Student: The target is a winged helix-turn-helix transcriptional regulator from Bacillota: MKNERKDLIVKYIEVNDCITNKEARKLLGLADSTTKRMLNEMVKEDILKIEGERKARKYLLSKR

The starting nanobody, numbered sequentially along its chain, is: QVQLVESGGGLVQAGGSLRLSCAASRSDSSIYSMGWYRQAPGKQRELVADIYRFGYTYYADSVKGRFTIARDNAKNTAYLQMNSLKPEDTAVYYCNARLYGRSGRQLWGQGTQVTVSS

The two are predicted to dock like this:
Amino acid sequence: MKNERKDLIVKYIEVNDCITNKEARKLLGLADSTTKRMLNEMVKEDILKIEGERKARKYLLSKR
Amino acid sequence: QVQLVESGGGLVQAGGSLRLSCAASRSDSSIYSMGWYRQAPGKQRELVADIYRFGYTYYADSVKGRFTIARDNAKNTAYLQMNSLKPEDTAVYYCNARLYGRSGRQLWGQGTQVTVSS
Repeated sequence: MKNERKDLIVKYIEVNDCITNKEARKLLGLADSTTKRMLNEMVKEDILKIEGERKARKYLLSKR
Repeated sequence: QVQLVESGGGLVQAGGSLRLSCAASRSDSSIYSMGWYRQAPGKQRELVADIYRFGYTYYADSVKGRFTIARDNAKNTAYLQMNSLKPEDTAVYYCNARLYGRSGRQLWGQGTQVTVSS
């Protein structure tokens, strides 16, 4: 089975422009550590990029 | 640059079936969704169906249960199986792809006429 969780993150960002860790946790119903790991994977895969620091940290679709 | 190559349109009687294909001209891992929009004369272009890289699908209410979208990531190709066609499905169907990495831009096919006669 394909991991549709990443698709849901992308779809959320298409509507909302960005996503935070908290929003991703709520959207997917996952533990904090699992959510952070997946978002970091998506950044490493150049699907997402990070903007902002600490409380302002958010994830956007990557641009090159 | 990547282009979308469409095929599969045509004329069919009501109740019939058609299968549309849309292939990316080269492998491009930045494509995260593929789908079809359609536009009938005098109407706005509307989303018909799309499929995301890992299998999430969307269908417009007007086509649910009749149309099925699938994606072959190895071939960078999407397919739209259109069953139980109605005259109201008559439109130009445009393949669409969305990309991440470079800009989040969209790609559009040239459009394929689908005509459903009564």

Tutor: All structures and binding outcomes here are predictions about the interface, with no experiment behind them.

Student: What do the binder replacements Y32W in CDR1 and Y100I in CDR3 do?

Tutor: They are predicted to strengthen binding. Binder Tyr32 hydrogen-bonds to target Glu14, whereas Trp32 bonds to Asp7 and extends its packing from Val10 to Ile47. Binder Ile100 keeps the tyrosine's contact with target Ile47 and adds Leu61. Better hydrophobic coverage may explain the gain, and this variant becomes the template, the design that further replacements build on.

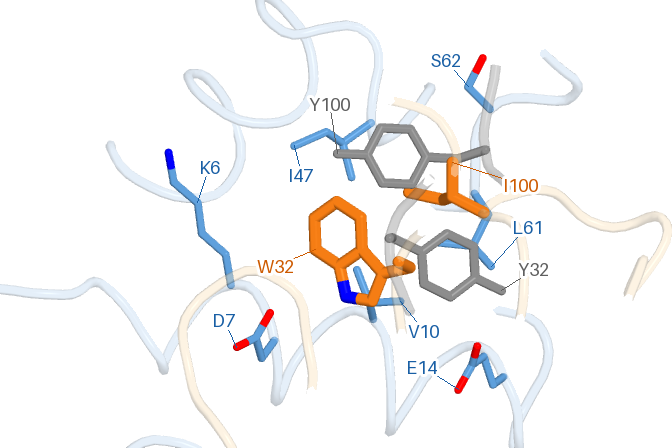
Y32W and Y100I, with old side chains gray and new ones orange, near target Asp7, Val10, Ile47 and Leu61 in blue. Dashes in these pictures mark polar contacts in a single prediction; the description keeps to bonds found in a majority of the models.

Student: What about Y52V and Y56A in CDR2?

Tutor: Computed binding drops sharply, and the variant cannot be placed reliably. The template's tyrosines together cover Asp7, Leu8 and Lys11 on a target helix, and binder Tyr52 hydrogen-bonds to target Glu14. Valine and alanine are probably too short to cover that surface.

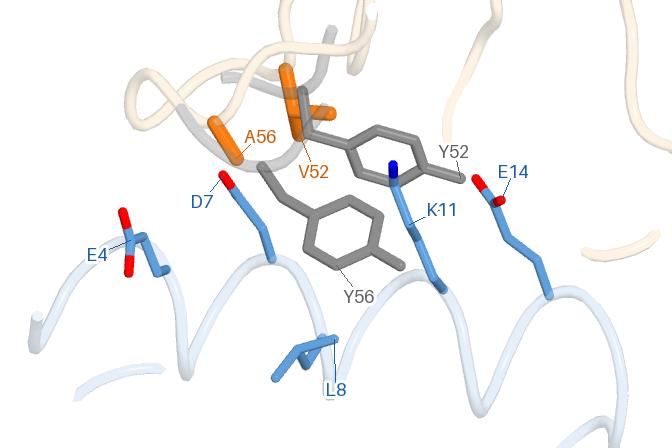
Y52V and Y56A beside target Asp7, Leu8, Lys11 and Glu14.

Student: And F54N in CDR2 with I100E?

Tutor: The calculation strongly disfavors them and finds no dependable binding position. In the template, Phe54 lies against target Asn3, Lys6 and Asp7, and Ile100 against target Ile47 and Leu61. Asparagine offers less packing surface, while glutamate would bring a charge to a hydrophobic patch.

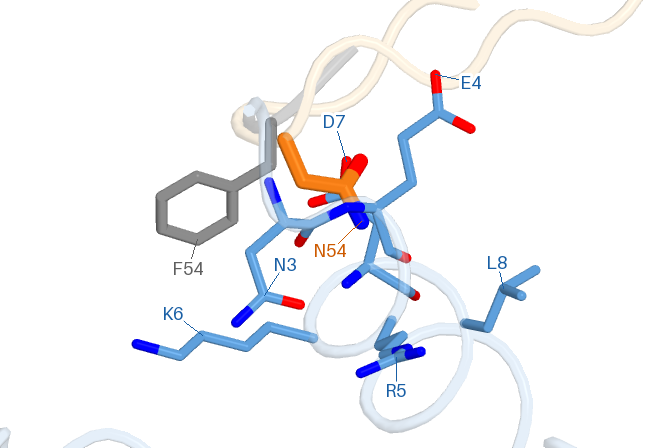
F54N overlaid on the template's pose, near target Asn3, Lys6 and Asp7.

Student: How do R53A and F54W fare?

Tutor: Predicted binding is greatly reduced, leaving the pose uncertain. Binder Arg53 only grazes target Asp7, though it could help shape CDR2. Tryptophan may be too bulky for the phenylalanine's place, but either replacement could be responsible.

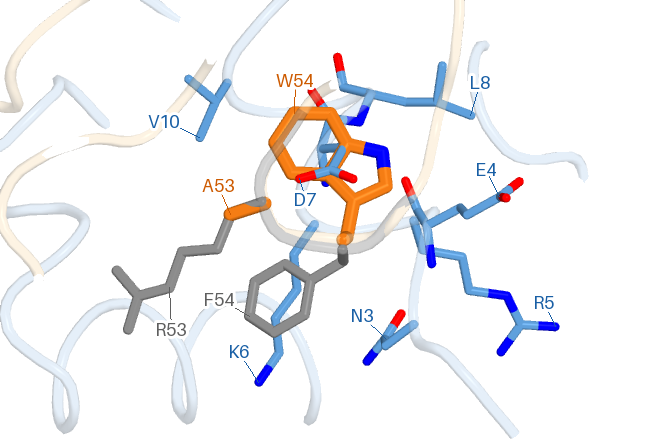
R53A and F54W overlaid on the template's pose, near target Asn3, Lys6 and Asp7.

Student: What happens with Y52F plus R102N in CDR3?

Tutor: The modelled interaction gets weaker. Binder Phe52 still rests on target Asp7 and Lys11 but lacks the hydroxyl that bonds to Glu14. Binder Arg102 packs against target Leu60 and Lys63, whereas Asn102 only brushes the target's C-terminal end. The binder's Trp32 also loses its hydrogen bond.

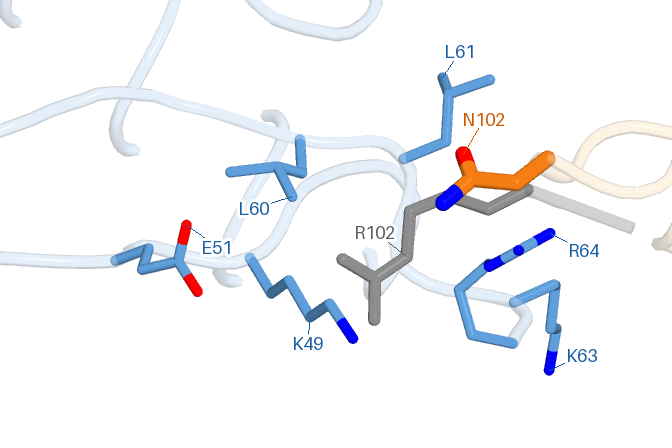
R102N near target Leu60, Lys63 and Arg64.

Student: And Y56R together with I100E?

Tutor: They are predicted to weaken binding greatly, and no convincing complex emerges. Arginine would put a positive charge where binder Tyr56 meets target Leu8 and Lys11, and glutamate again replaces a hydrophobic contact. Both are plausible mismatches.

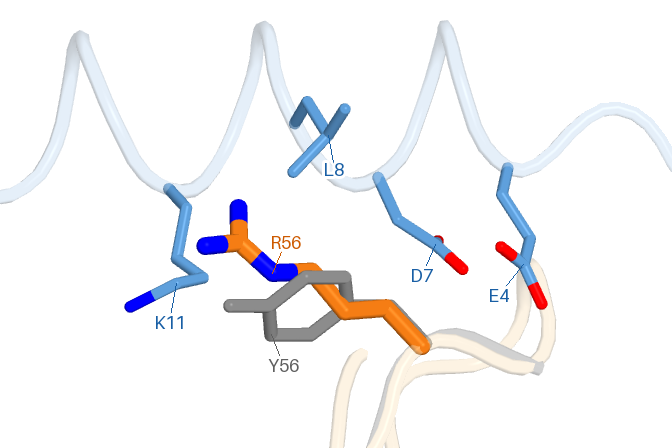
Y56R overlaid on the template's pose, near target Asp7, Leu8 and Lys11.

Student: What do Y52M and Y56L give?

Tutor: Predicted binding is improved, making this the template. Binder Met52 gives up the hydrogen bond to target Glu14 but adds Val10 to its packing on Asp7 and Lys11. Binder Leu56 keeps the backbone bond to target Asp7 and trades Lys11 for Glu4. These nonpolar chains may fit the helix better than rings. Binder Arg102 also gains hydrogen bonds to the target backbone at Leu61 and Ser62.

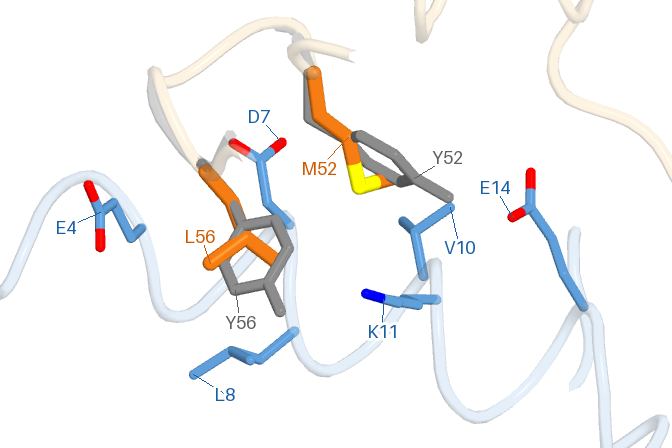
Y52M and Y56L beside target Glu4, Asp7, Leu8, Val10 and Lys11.

Student: How about M52F with R98G in CDR3?

Tutor: Computed binding goes down. Glycine removes the salt bridge from binder Arg98 to target Glu14, and phenylalanine misses the methionine's contact with target Val10. Binder Arg102 loses its bonds to the target backbone too, so the cost may be spread across both loops.

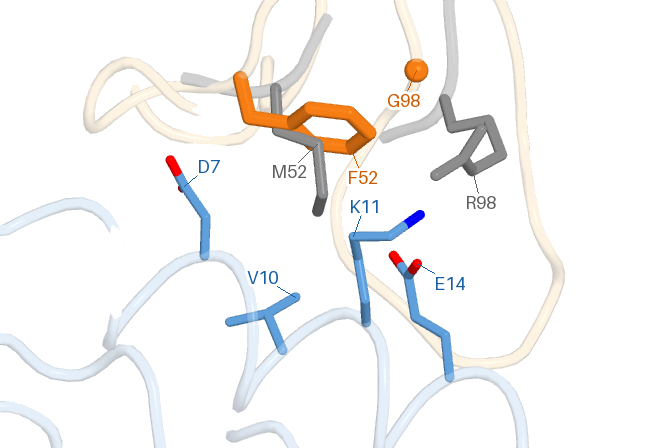
M52F and R98G near target Asp7, Val10, Lys11 and Glu14.

Student: And R98V with R105S, both in CDR3?

Tutor: The modelled interaction gets much weaker. Binder Val98 scarcely reaches target Glu14 and cannot pair with its charge, while position 105 makes no lasting contact either way. The missing salt bridge is a likely cause, despite a new one between binder Arg102 and target Asp46.

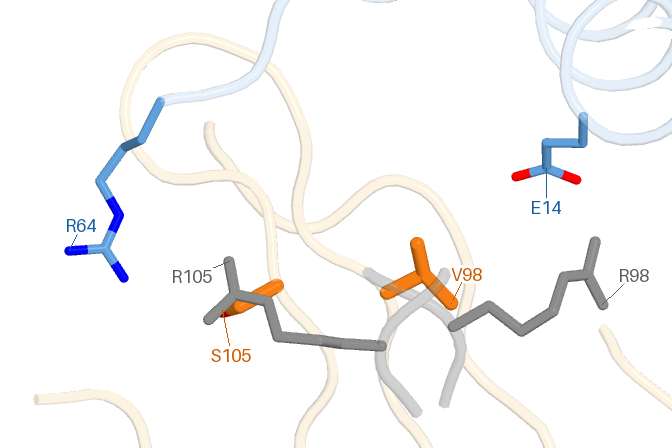
R98V and R105S with target Glu14 and Arg64.

Student: What comes of L56F plus S103G in CDR3?

Tutor: Predicted binding falls steeply. Binder Phe56 keeps the leucine's contacts and adds target Lys11, which does not explain the fall. However, binder Gly103 loses the serine's hydrogen bond to the target's Arg64 backbone, and neighboring Arg102 loses bonds as well. Glycine may loosen the loop.

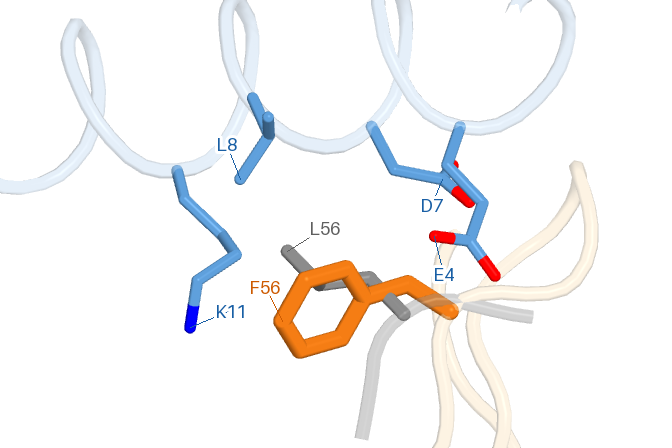
L56F beside target Glu4, Asp7, Leu8 and Lys11.

Student: What about F54Y and R102T?

Tutor: The calculation disfavors this variant. Binder Tyr54 reproduces the phenylalanine's contacts, but Thr102 only skims target Leu61, Lys63 and Arg64, the stretch whose backbone the arginine hydrogen-bonds. That suggests threonine lacks the reach, although the tyrosine could contribute.

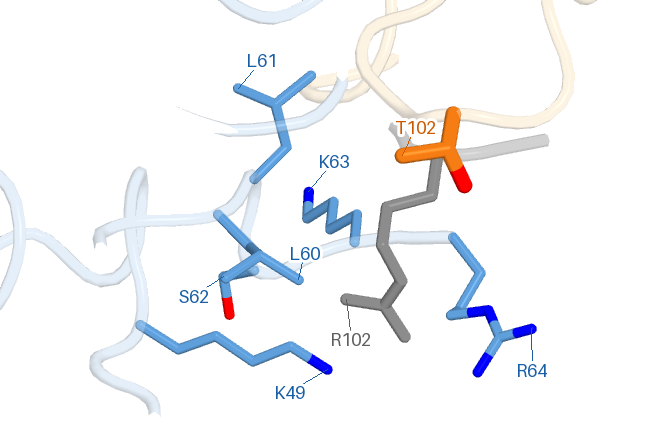
R102T near target Leu61, Ser62, Lys63 and Arg64.

Student: And R98H with I100W?

Tutor: They are predicted to weaken binding. Binder His98, shorter and mostly neutral, loses the salt bridge to target Glu14. Binder Trp100 meets target Ile47 and Arg64 instead of Val10 and Leu61. A new salt bridge from binder Arg102 to target Asp17 apparently does not compensate.

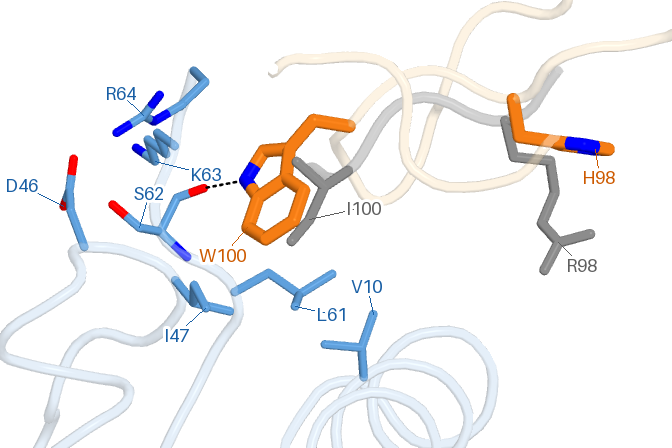
R98H and I100W with target Val10, Ile47, Leu61 and Arg64.

Student: How does W32L do alongside R102T?

Tutor: Computed binding goes far down. Binder Leu32 retains target Val10 but loses Ile47, and its side chain cannot hydrogen-bond to Asp7. Binder Thr102 holds none of the arginine's contacts, so CDR1 and CDR3 both seem to lose their grip.

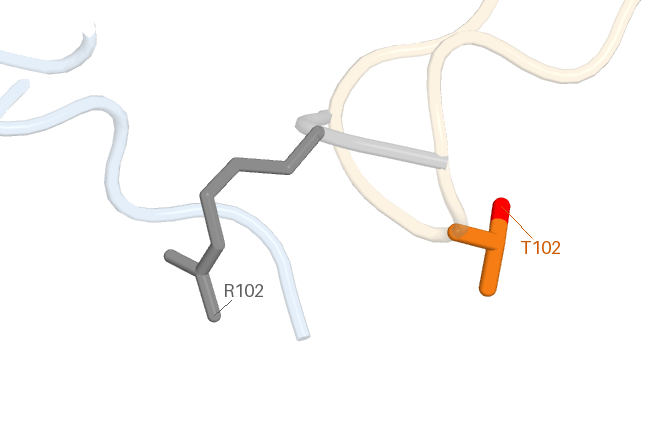
R102T, with the template laid onto the variant's pose.

Student: What of W32N and F54I?

Tutor: Predicted binding is much reduced, with no trustworthy pose. The template's two aromatic side chains together span target Asn3, Lys6, Asp7, Val10 and Ile47. A small amide and a branched chain probably cannot stand in for those broad faces.

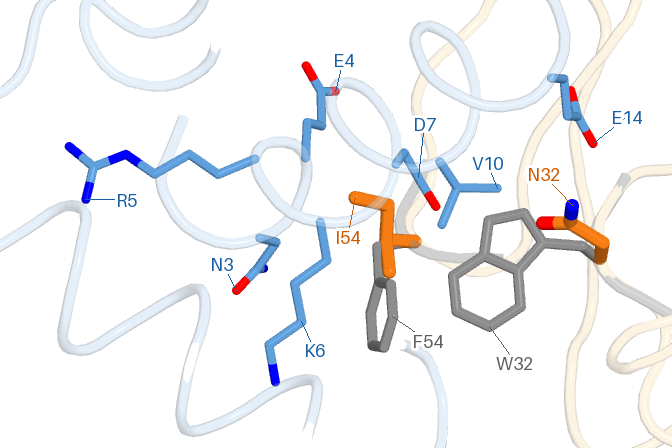
W32N and F54I overlaid on the template's pose, near target Lys6, Asp7 and Val10.

Student: And R102Y with S103W?

Tutor: The modelled interaction weakens. Binder Tyr102 leans on target Arg64 and binder Trp103 on target Glu14, but the hydrogen bonds from these positions to the target's C-terminal backbone disappear. Ring packing seems a poor exchange for them.

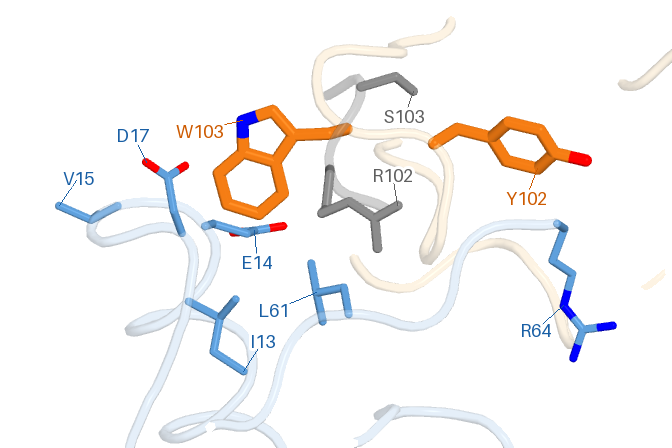
R102Y and S103W near target Glu14 and Arg64, with the template laid onto the variant's pose.

Student: What do M52L and R102P do?

Tutor: They are strongly disfavored by the calculation. Binder Leu52 lacks the methionine's contact with target Val10. Binder Pro102 has neither a backbone NH nor side-chain donors, which probably explains why the arginine's bonds to target Leu61, Ser62 and Lys63 vanish. Binder Trp32 and Ser103 also lose hydrogen bonds.

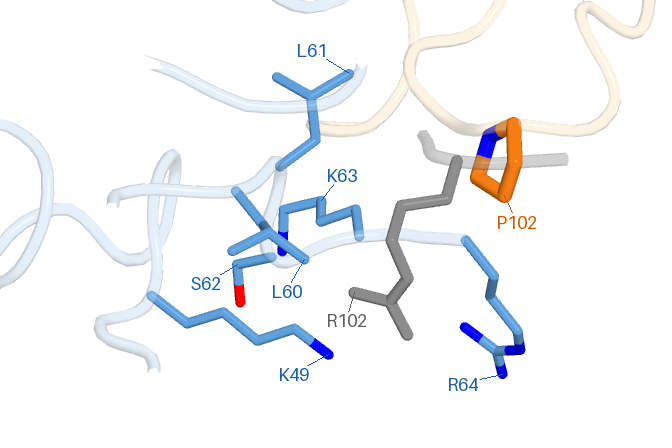
R102P near target Leu61, Ser62 and Lys63.

Student: How about W32R and I100V?

Tutor: Computed binding drops a long way. Binder Arg32 forms a salt bridge with target Glu14 but abandons Asp7, Val10 and Ile47. The binder's shorter Val100 no longer holds target Val10 or Leu61. The added charge pair apparently cannot repay the lost hydrophobic packing.

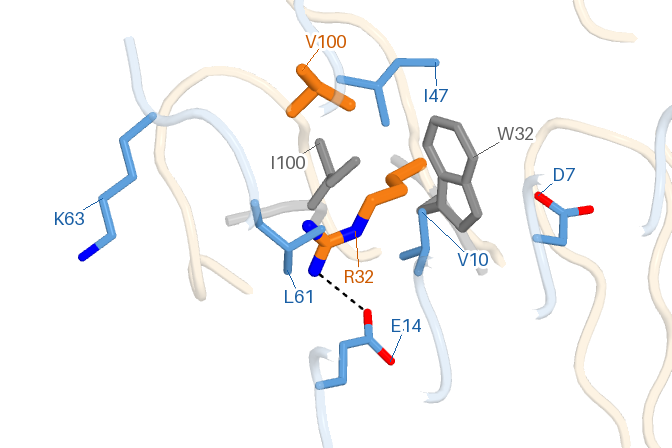
W32R and I100V near target Val10, Glu14, Ile47 and Leu61.

Student: And R53K with L56K?

Tutor: Predicted binding is reduced. Local contacts do not explain why: binder Lys53 gains a backbone bond to target Asp7, and binder Lys56 keeps the leucine's contacts. Changes elsewhere may matter, as binder Ile100 leaves target Val10 and binder Arg98 nears the like charge of target Lys11.

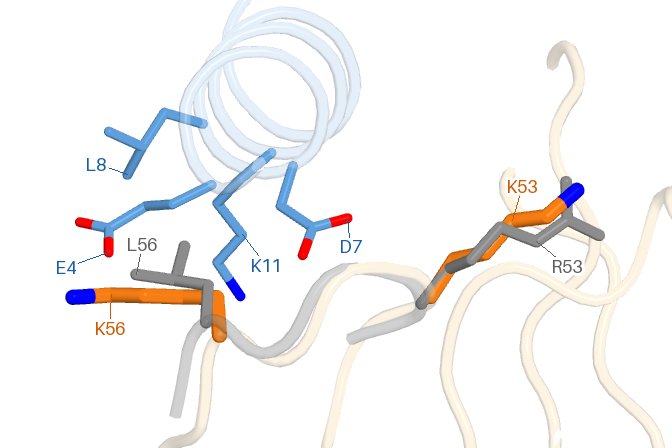
R53K and L56K beside target Glu4, Asp7, Leu8 and Lys11.

Student: What happens with W32Y plus Y58S in CDR2?

Tutor: Computed binding goes up, and this becomes the template. Binder Ser58 hydrogen-bonds to target Lys11, whereas the tyrosine it replaces has no stable contact. The restored binder Tyr32 keeps the tryptophan's bond to target Asp7 and its packing on Val10, while target Ile47 now meets binder Phe54. The new polar contact may help, but the two replacements' effects cannot be separated.

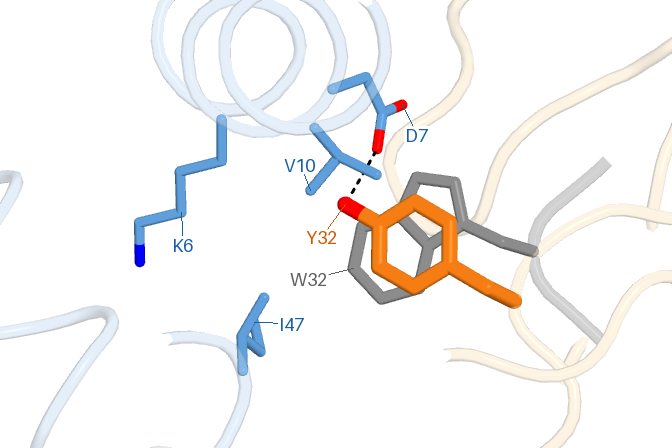
W32Y near target Lys6, Asp7, Val10 and Ile47.

Student: Which design is best overall?

Tutor: This template, which carries Y52M, Y56L, Y58S and Y100I. Its interface is confidently modelled, and its predicted binding is greatly improved over the start: QVQLVESGGGLVQAGGSLRLSCAASRSDSSIYSMGWYRQAPGKQRELVADIMRFGLTSYADSVKGRFTIARDNAKNTAYLQMNSLKPEDTAVYYCNARLIGRSGRQLWGQGTQVTVSS

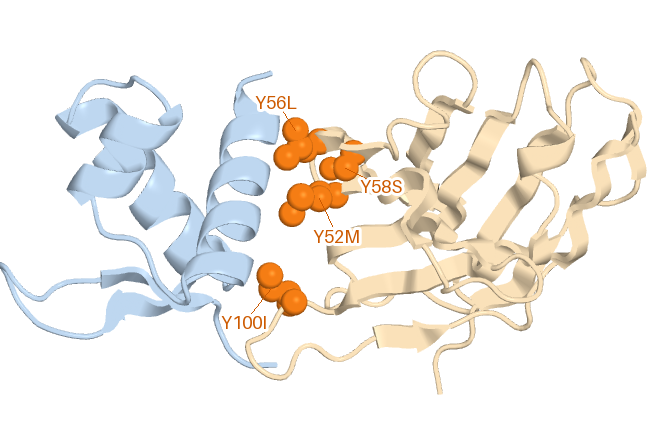
The final complex, with the target pale blue, the binder pale orange and side chains that differ from the start as orange spheres.

Student: So what does this target want from a binder?

Tutor: The predictions favor covering the target helix around Asp7, which takes hydrogen bonds from binder Tyr32 and the backbone of Phe54, Gly55 and Leu56. On the binder, they favor an aromatic hydrogen-bond donor at 32, phenylalanine at 54, and nonpolar methionine, leucine and isoleucine at 52, 56 and 100, although Ile100 is not among the final design's main contacts. Binder Ser58 and Arg98 suit target Lys11 and Glu14 respectively, and the binder's long Arg102 reaches the target strand at Leu60.

Because the replacements come in pairs, each preference is an inference. Still, the calculation disfavors very small side chains at 52 and 56 together, charges at 32, 56 or 100, loss of the ring at 32, and giving up Arg98, Arg102 or Ser103.